# Side-chain swaps in a minibinder against a PIN domain-containing protein

The target was a PIN domain-containing protein, of which the sequence used here may represent a single domain. Its binding site spread across several strands and the adjoining loops and helices, combining nonpolar and aromatic side chains with a number of charged ones.

Target sequence: MKLDISYKPNYFLYAQLIIRHIENYVSKHPDAENAIFDLRDIYELFRQDKASSTTNLDGILNIADEYKVETLNGDKKLISKYAINVADNSLLIDFDPDALQAIKAGKKIIVPDATITE

Starting binder, 74 residues: NNYFTDEELEKKIKEFLKEKGLGKKWPLEQLMDEEYRRTIARITLRYIGLSPDNEIIKKRIMKILLRLAEEARQ

The predicted pose of the binder on its target:
């Protein structure tokens, strides 16, 4: 099938799906300082077969790690730290506090782009 | 199959929550949300070496997590 070539795995698209998932989480949990996600749920965002490994997730998270929010203290990365735990199949994410406050105040998340030098 | 008494299971759950930094008041209150609680229960099952689809133990974990959430809200 040729119709979905533009939708073939694209790490940039997958990073955007993770970021959207984080936005939903923060909206539901306004006091959260971190998040723990089941990797099974993360891979379901990608509409991938559940048999897929976690080996490509590092590349996707490297892109997601570049998403920023304009804050009173300059542009801050939304994800300050993350850790994949293979043994319990989880993803732990720590958020930047300034970025969280900015999102709650209505600031937009800045998408990394090859044409943007930051 | 019951690998744990309720007391042993609660101890393992608290150990998991502490290790992940989820034993504080705000993460415990978050467990009032059933969807989040179900996610934590699946991860907890893997933490203790059981399938995340073990519905029997998962239901027991869910009950313990809800009680911990209710205690945290007091």

In the starting model, binder helix 3 supplied much of the interface, reaching from target Y25, K28 and H29 across I36 to D38, D41 and D88. Helices 1 and 2 and the binder's loops added further contacts. All structures and changes in binding described here were computed, and none was measured. Each mutant was compared with the parent, meaning the best design at that point, and every swap was made in the binder.

## 1. R42Y

Binder R42, in helix 3, formed salt bridges with target D38 and D41 while lying near the like charge of target R40. The R42Y mutant was predicted to bind the target worse, and the parent was kept. No reliable pose emerged, but a neutral tyrosine cannot form these salt bridges, which probably accounted for the loss.

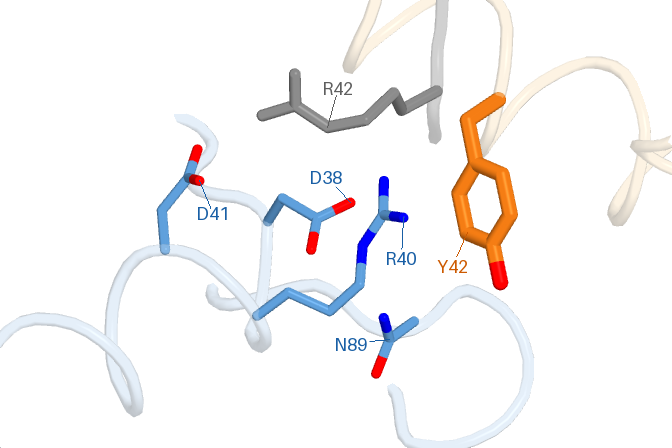
R42Y beside target D38, R40, D41 and N89, with the old side chain in gray, the new one in orange and target residues in blue. In every panel, a dashed line is a polar contact in that particular model; the text follows the consensus of the predictions, so the two can differ.

## 2. P52K

Binder P52 lay in a loop and only grazed target R40. As a variant of the parent, P52K was a weaker binder in the prediction and was set aside. Its placement on the target was uncertain. Lysine may have been repelled by target R40, or the loop may have needed the rigidity of proline.

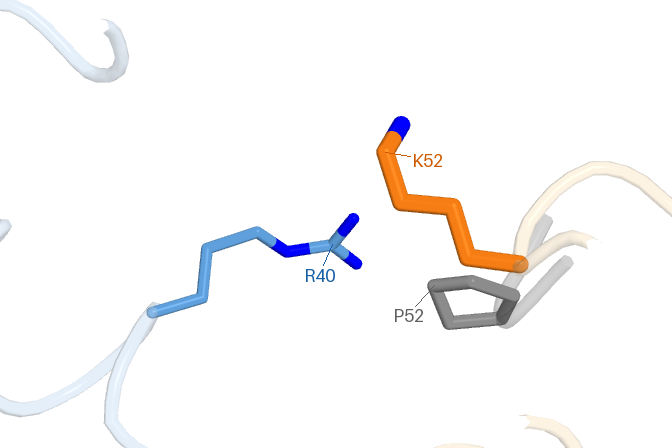
P52K laid onto the parent's pose, near target R40.

## 3. R42L

This swap put leucine in place of the helix 3 arginine that paired with target D38 and D41. R42L was expected to leave the binder less able to bind the target, so arginine stayed. The mutant could not be positioned with confidence. An aliphatic side chain had now fared like an aromatic one, suggesting that nonpolar bulk was a poor substitute for charge pairing at this acidic patch.

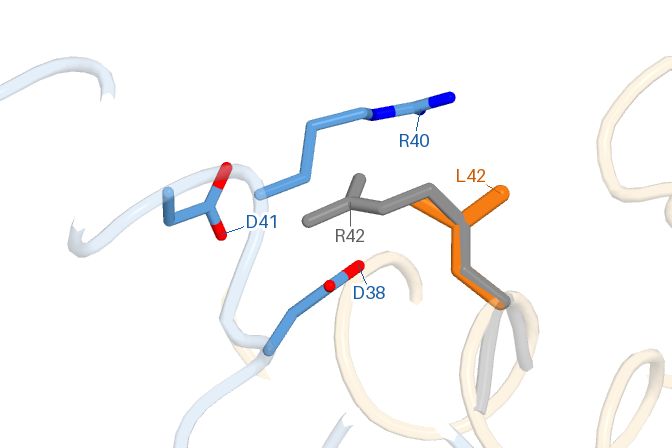
R42L superimposed on the parent's pose, with target D38, R40 and D41.

## 4. K20R

Binder K20, in helix 1, rested against target I36 and formed a salt bridge with target D88. Compared with the parent, K20R was predicted to enhance affinity, and it was carried forward. Arginine preserved those contacts and also reached target N85, plausibly through its longer side chain and broad guanidinium group. Elsewhere, binder Y36 gained a hydrogen bond to the backbone of target I36, while binder W26 lost its packing against target N34.

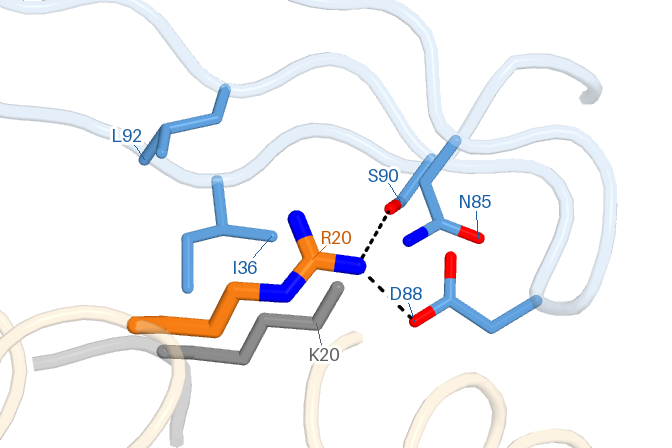
K20R among target I36, N85, D88, S90 and L92.

## 5. G23S

Binder G23, in the loop between helices 1 and 2, had no lasting contact with the target. The binder bearing G23S was modelled as engaging the target less tightly than the parent and was dropped. There was no dependable pose, and contacts did not explain the result. The loop may require a backbone conformation that glycine adopts more easily than serine.

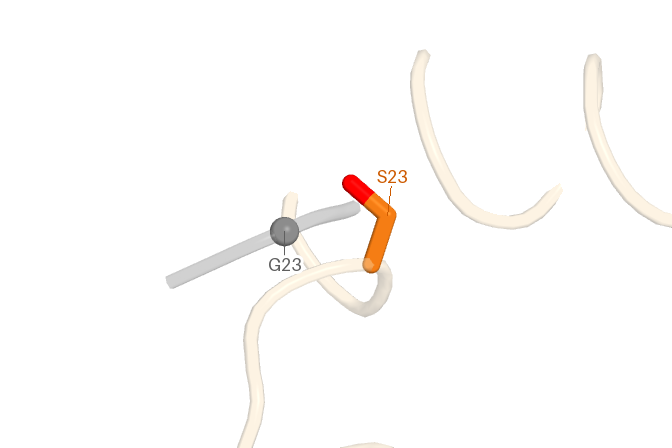
G23S laid onto the parent's pose, with no target residue close enough to be drawn.

## 6. F16I/R42Y

This mutant combined swaps at binder F16, which brushed target D88 from helix 1, and binder R42, the partner of target D38 and D41. For F16I/R42Y, predicted binding deteriorated sharply, and neither swap was kept. No trustworthy pose was obtained. Loss of the arginine's salt bridges probably contributed, and isoleucine may also have disturbed the packing of helix 1, although F16I was not examined alone.

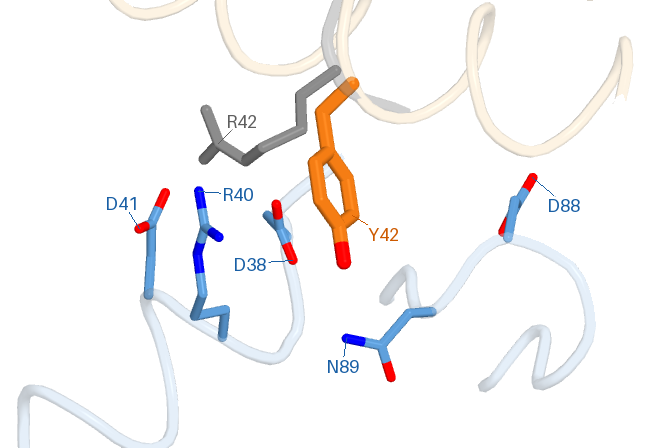
The R42Y swap of this mutant, laid onto the parent's pose, with target D38, R40, D41, D88 and N89.

## 7. I43R

Binder I43, in helix 3, nestled against target I36, D38, D88 and S90. The I43R mutant was predicted to bind far worse and was discarded. Its bound arrangement remained unresolved. Although the nearby aspartates might seem to invite a positive charge, this closely surrounded position probably suited a compact nonpolar residue better than a long one that is costly to remove from water.

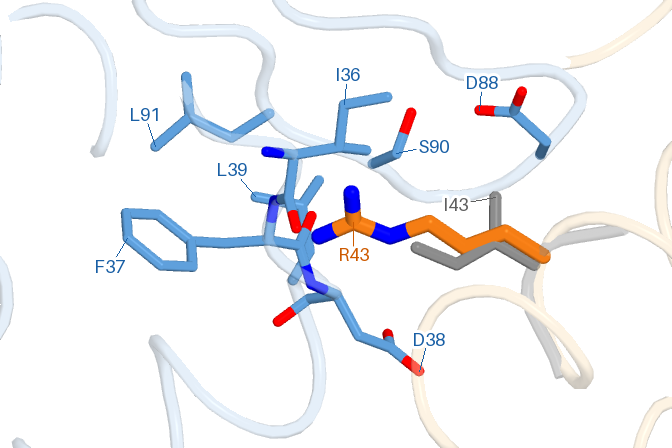
I43R overlaid on the parent's pose, with target residues including I36, F37, D38, D88 and S90.

## 8. D33E

Binder D33, in the loop before helix 3, lay against target H29. Relative to the parent, D33E was computed to be a much weaker binder, and aspartate was retained. The model gave no firm placement from which to read new contacts. Because glutamate keeps the charge and adds only a methylene group, the penalty probably reflected side-chain length or the shape of the loop.

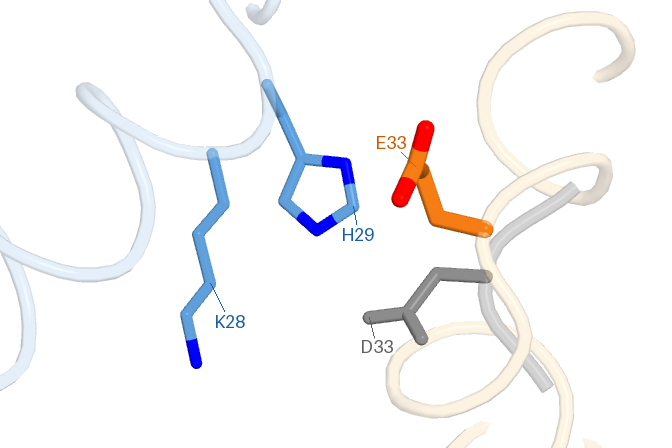
D33E beside target K28 and H29.

## 9. P27S

Binder P27, in helix 2, made no persistent contact with the target. P27S was expected to leave the binder better able to bind, and it joined K20R in the parent. Serine made no steady contact either, while binder Q30 lost its packing against target A32 and binder Y36 lost its hydrogen bond to the backbone of target I36. The contacts therefore did not explain the gain. Removing proline may have relaxed the helix backbone.

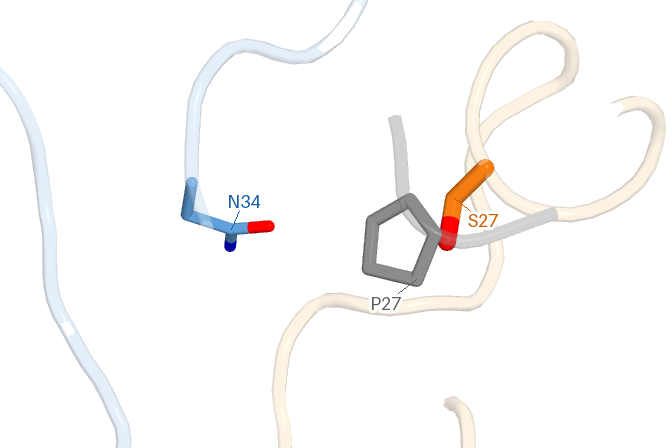
P27S near target N34.

## 10. W26S

Binder W26, in helix 2, lay across target D31, A32, E33 and N34. Compared with the parent, W26S was predicted to enhance affinity and was adopted. Serine only skimmed target D31, A32 and E33, but its neighbours engaged differently. Binder S27 gained a hydrogen bond to target N34, and binder Q30 gained one to target H29 and packed against A32, while losing its bond to target Y25. Removing the bulky indole may have let helix 2 settle more favorably against this loop.

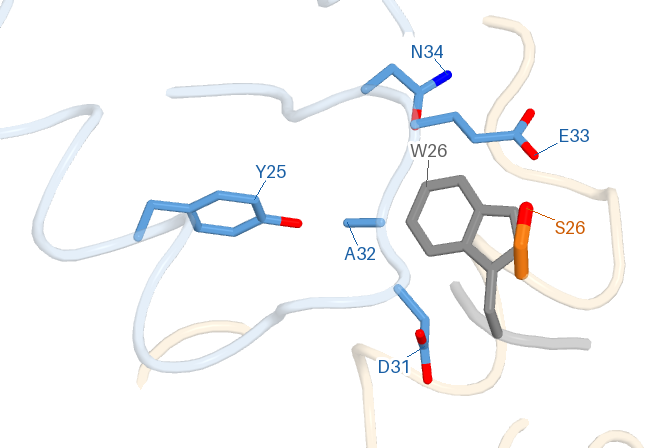
W26S with target Y25, D31, A32, E33 and N34.

## 11. S27P

Binder S27 now formed a hydrogen bond with target N34, and this swap restored the original proline. The binder bearing S27P was modelled as engaging the target far less tightly than the parent, so serine remained. No reliable pose was found. Proline lacks both a hydroxyl and a backbone amide hydrogen, so it probably forfeited the bond while constraining the helix. The predictions thus preferred serine whether binder position 26 held tryptophan or serine.

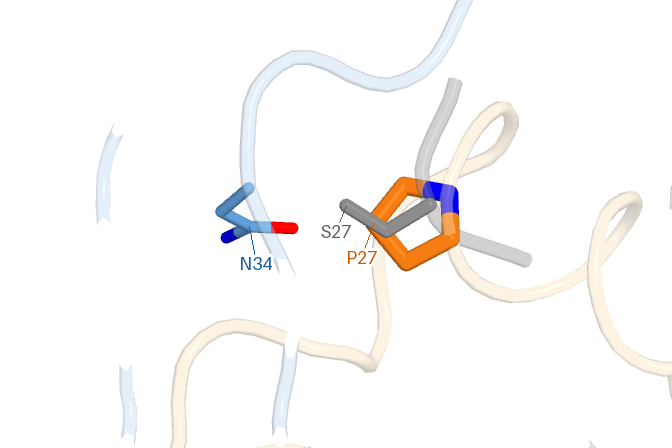
S27P beside target N34.

## 12. I40W

Binder I40, in helix 3, packed against target I36. With I40W, predicted binding deteriorated greatly, and the parent was unchanged. The mutant could not be placed with any certainty. Tryptophan is also hydrophobic, but its large, rigid ring probably did not fit between the binder helix and the target strand.

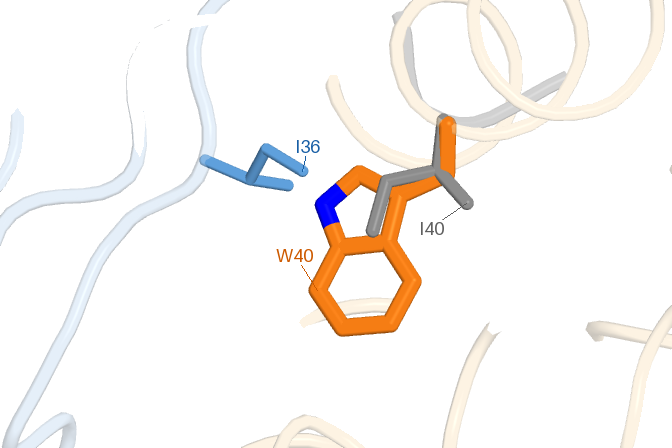
I40W next to target I36.

## 13. R46W

Binder R46, in helix 3, formed a salt bridge with target D38 and a hydrogen bond to the backbone of target D88. It also leaned on target D88 and N89, close to the positive charge of target R40. The R46W mutant was predicted to bind far worse and was not kept. Its pose was uncertain, but tryptophan removed the charge and probably could not follow the flexible arginine's path along the target loop.

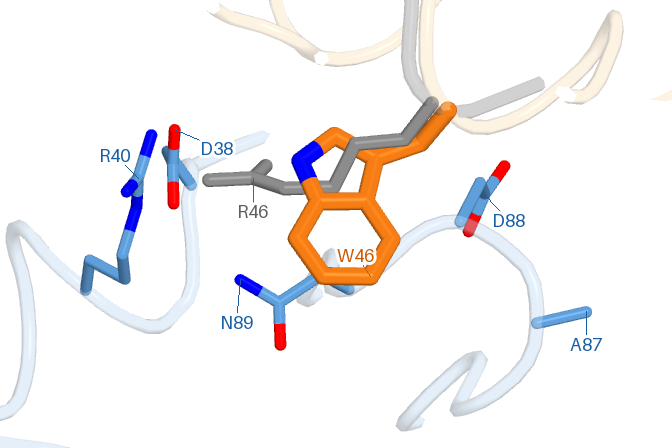
R46W among target D38, R40, A87, D88 and N89.

## 14. F16Y/R20H

In binder helix 1, F16 lightly touched target I36 and D88, while R20 packed against that isoleucine and formed a salt bridge with the aspartate. As a variant of the parent, F16Y/R20H was computed to be a much weaker binder and was rejected.

Binder Y16 packed against target I36 and D88 and hydrogen-bonded to the latter, but binder H20 merely grazed target N34, N85 and L92. Binder T39 gained contact with target F37. Binder D33 lost a hydrogen bond to target H29, and target I36 lost its backbone bond with binder Y36 and its packing with binder I40. Losing the arginine's contacts may have outweighed the gains, although the swaps were not separated.

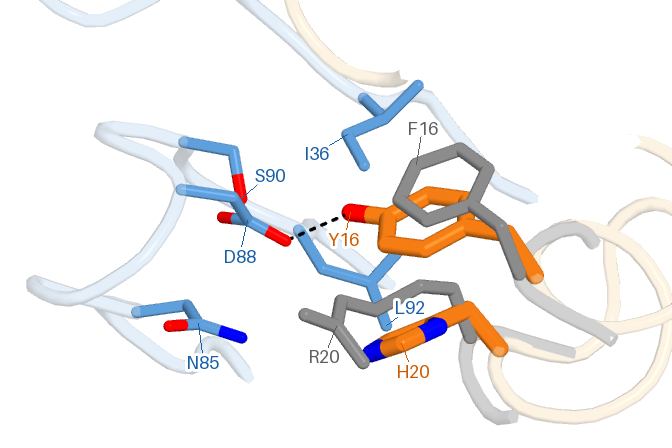
F16Y and R20H with target I36, N85, D88, S90 and L92.

## 15. R42K

Binder R42 still bridged target D38 and D41 when it was exchanged for lysine. R42K was expected to leave the binder far less able to bind the target, and arginine was kept. Lysine held the salt bridge to target D41 but lost the one to D38. Together with the tyrosine and leucine mutants, this suggested that the position needed a guanidinium group able to span the neighbouring carboxylates, and that positive charge alone was insufficient.

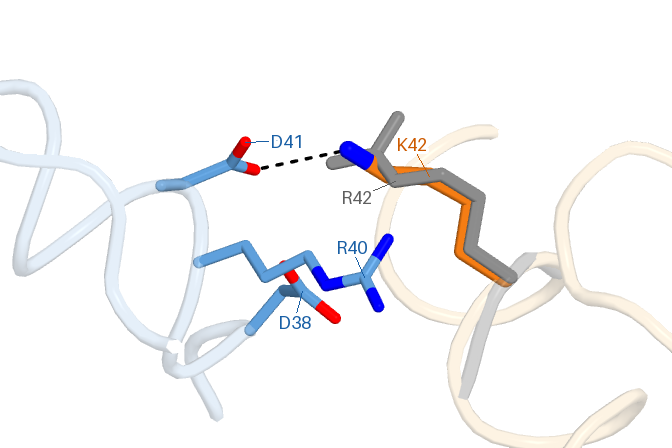
R42K beside target D38, R40 and D41.

## 16. R38E/I40V

In binder helix 3, R38 had no stable target contact, and I40 rested on target I36. Compared with the parent, R38E/I40V was predicted to enhance affinity, and both swaps were carried forward. Binder E38 likewise made no steady contact, and V40 only brushed target I36. Binder R42 gained packing against target D38, while binder D33 lost its hydrogen bond to target H29. The smaller valine may have eased the seating of the helix, or glutamate may have steadied binder R42 a turn away, but neither swap could be credited alone.

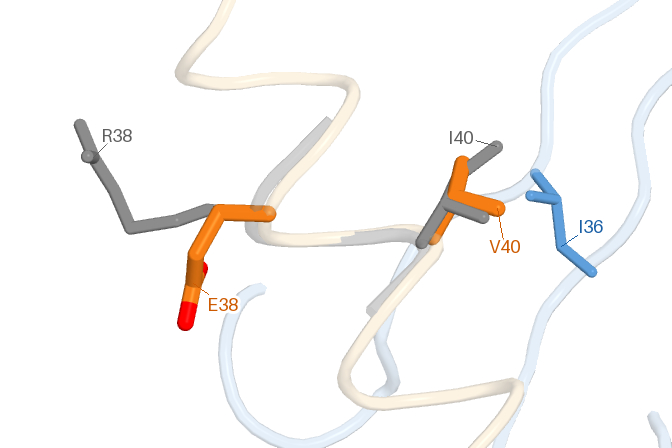
R38E and I40V with target I36.

## 17. R46K

Lysine here replaced binder R46, which paired with target D38, hydrogen-bonded to the backbone of target D88 and lay against D88 and N89. The binder bearing R46K was modelled as engaging the target less tightly than the parent, which was retained.

Lysine preserved the packing but lost the salt bridge and the backbone bond. Elsewhere, binder D33 regained its bond to target H29, and binder Y36 exchanged packing against target H29 for A35. Binder K24 and R42 lost their packing against target E33 and D38, respectively. As at binder position 42, arginine's reach and hydrogen-bonding capacity appeared to matter beyond its charge.

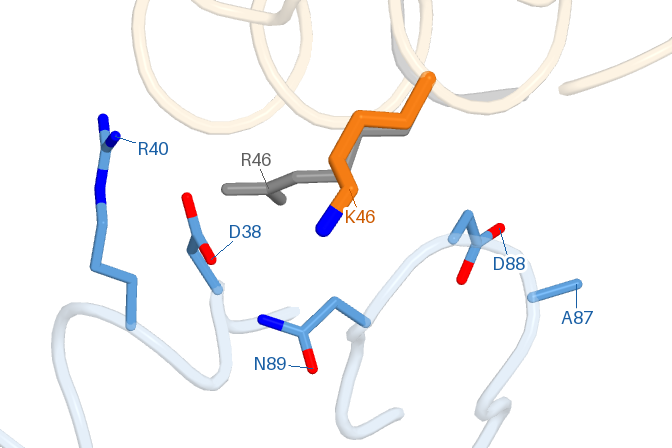
R46K among target D38, R40, A87, D88 and N89.

## The best design and what the target wants

The best design carried K20R/W26S/P27S/R38E/I40V. It was predicted to bind far better than the starting binder, and its interface was modelled with confidence.

Final sequence: NNYFTDEELEKKIKEFLKERGLGKKSSLEQLMDEEYRETVARITLRYIGLSPDNEIIKKRIMKILLRLAEEARQ

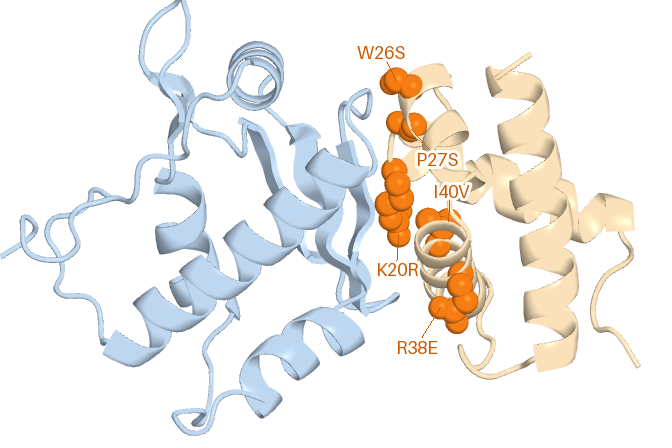
The whole final complex, with the target in pale blue, the binder in pale orange and the side chains that differ from the start as orange spheres.

The predictions favored arginine at binder positions 20, 42 and 46, facing the target's acidic D88, D38 and D41. They also favored compact nonpolar residues over the strand around target I36, with isoleucine at binder position 43 and valine at 40, the latter assessed only alongside E38. In helix 2, they preferred small polar serines at positions 26 and 27, with S27 bonding to target N34. Binder L22, Q30 and Y36 added packing, and binder K24, E35 and D53 paired with target E33, K28 and R40, respectively, although these positions were never varied.

The predictions argued against replacing the interface arginines, even with lysine, and against tryptophan at binder position 40, arginine at 43 or proline at 27. They also favored keeping binder G23, D33 and P52, loop residues whose replacement weakened predicted binding despite their limited or absent contact with the target.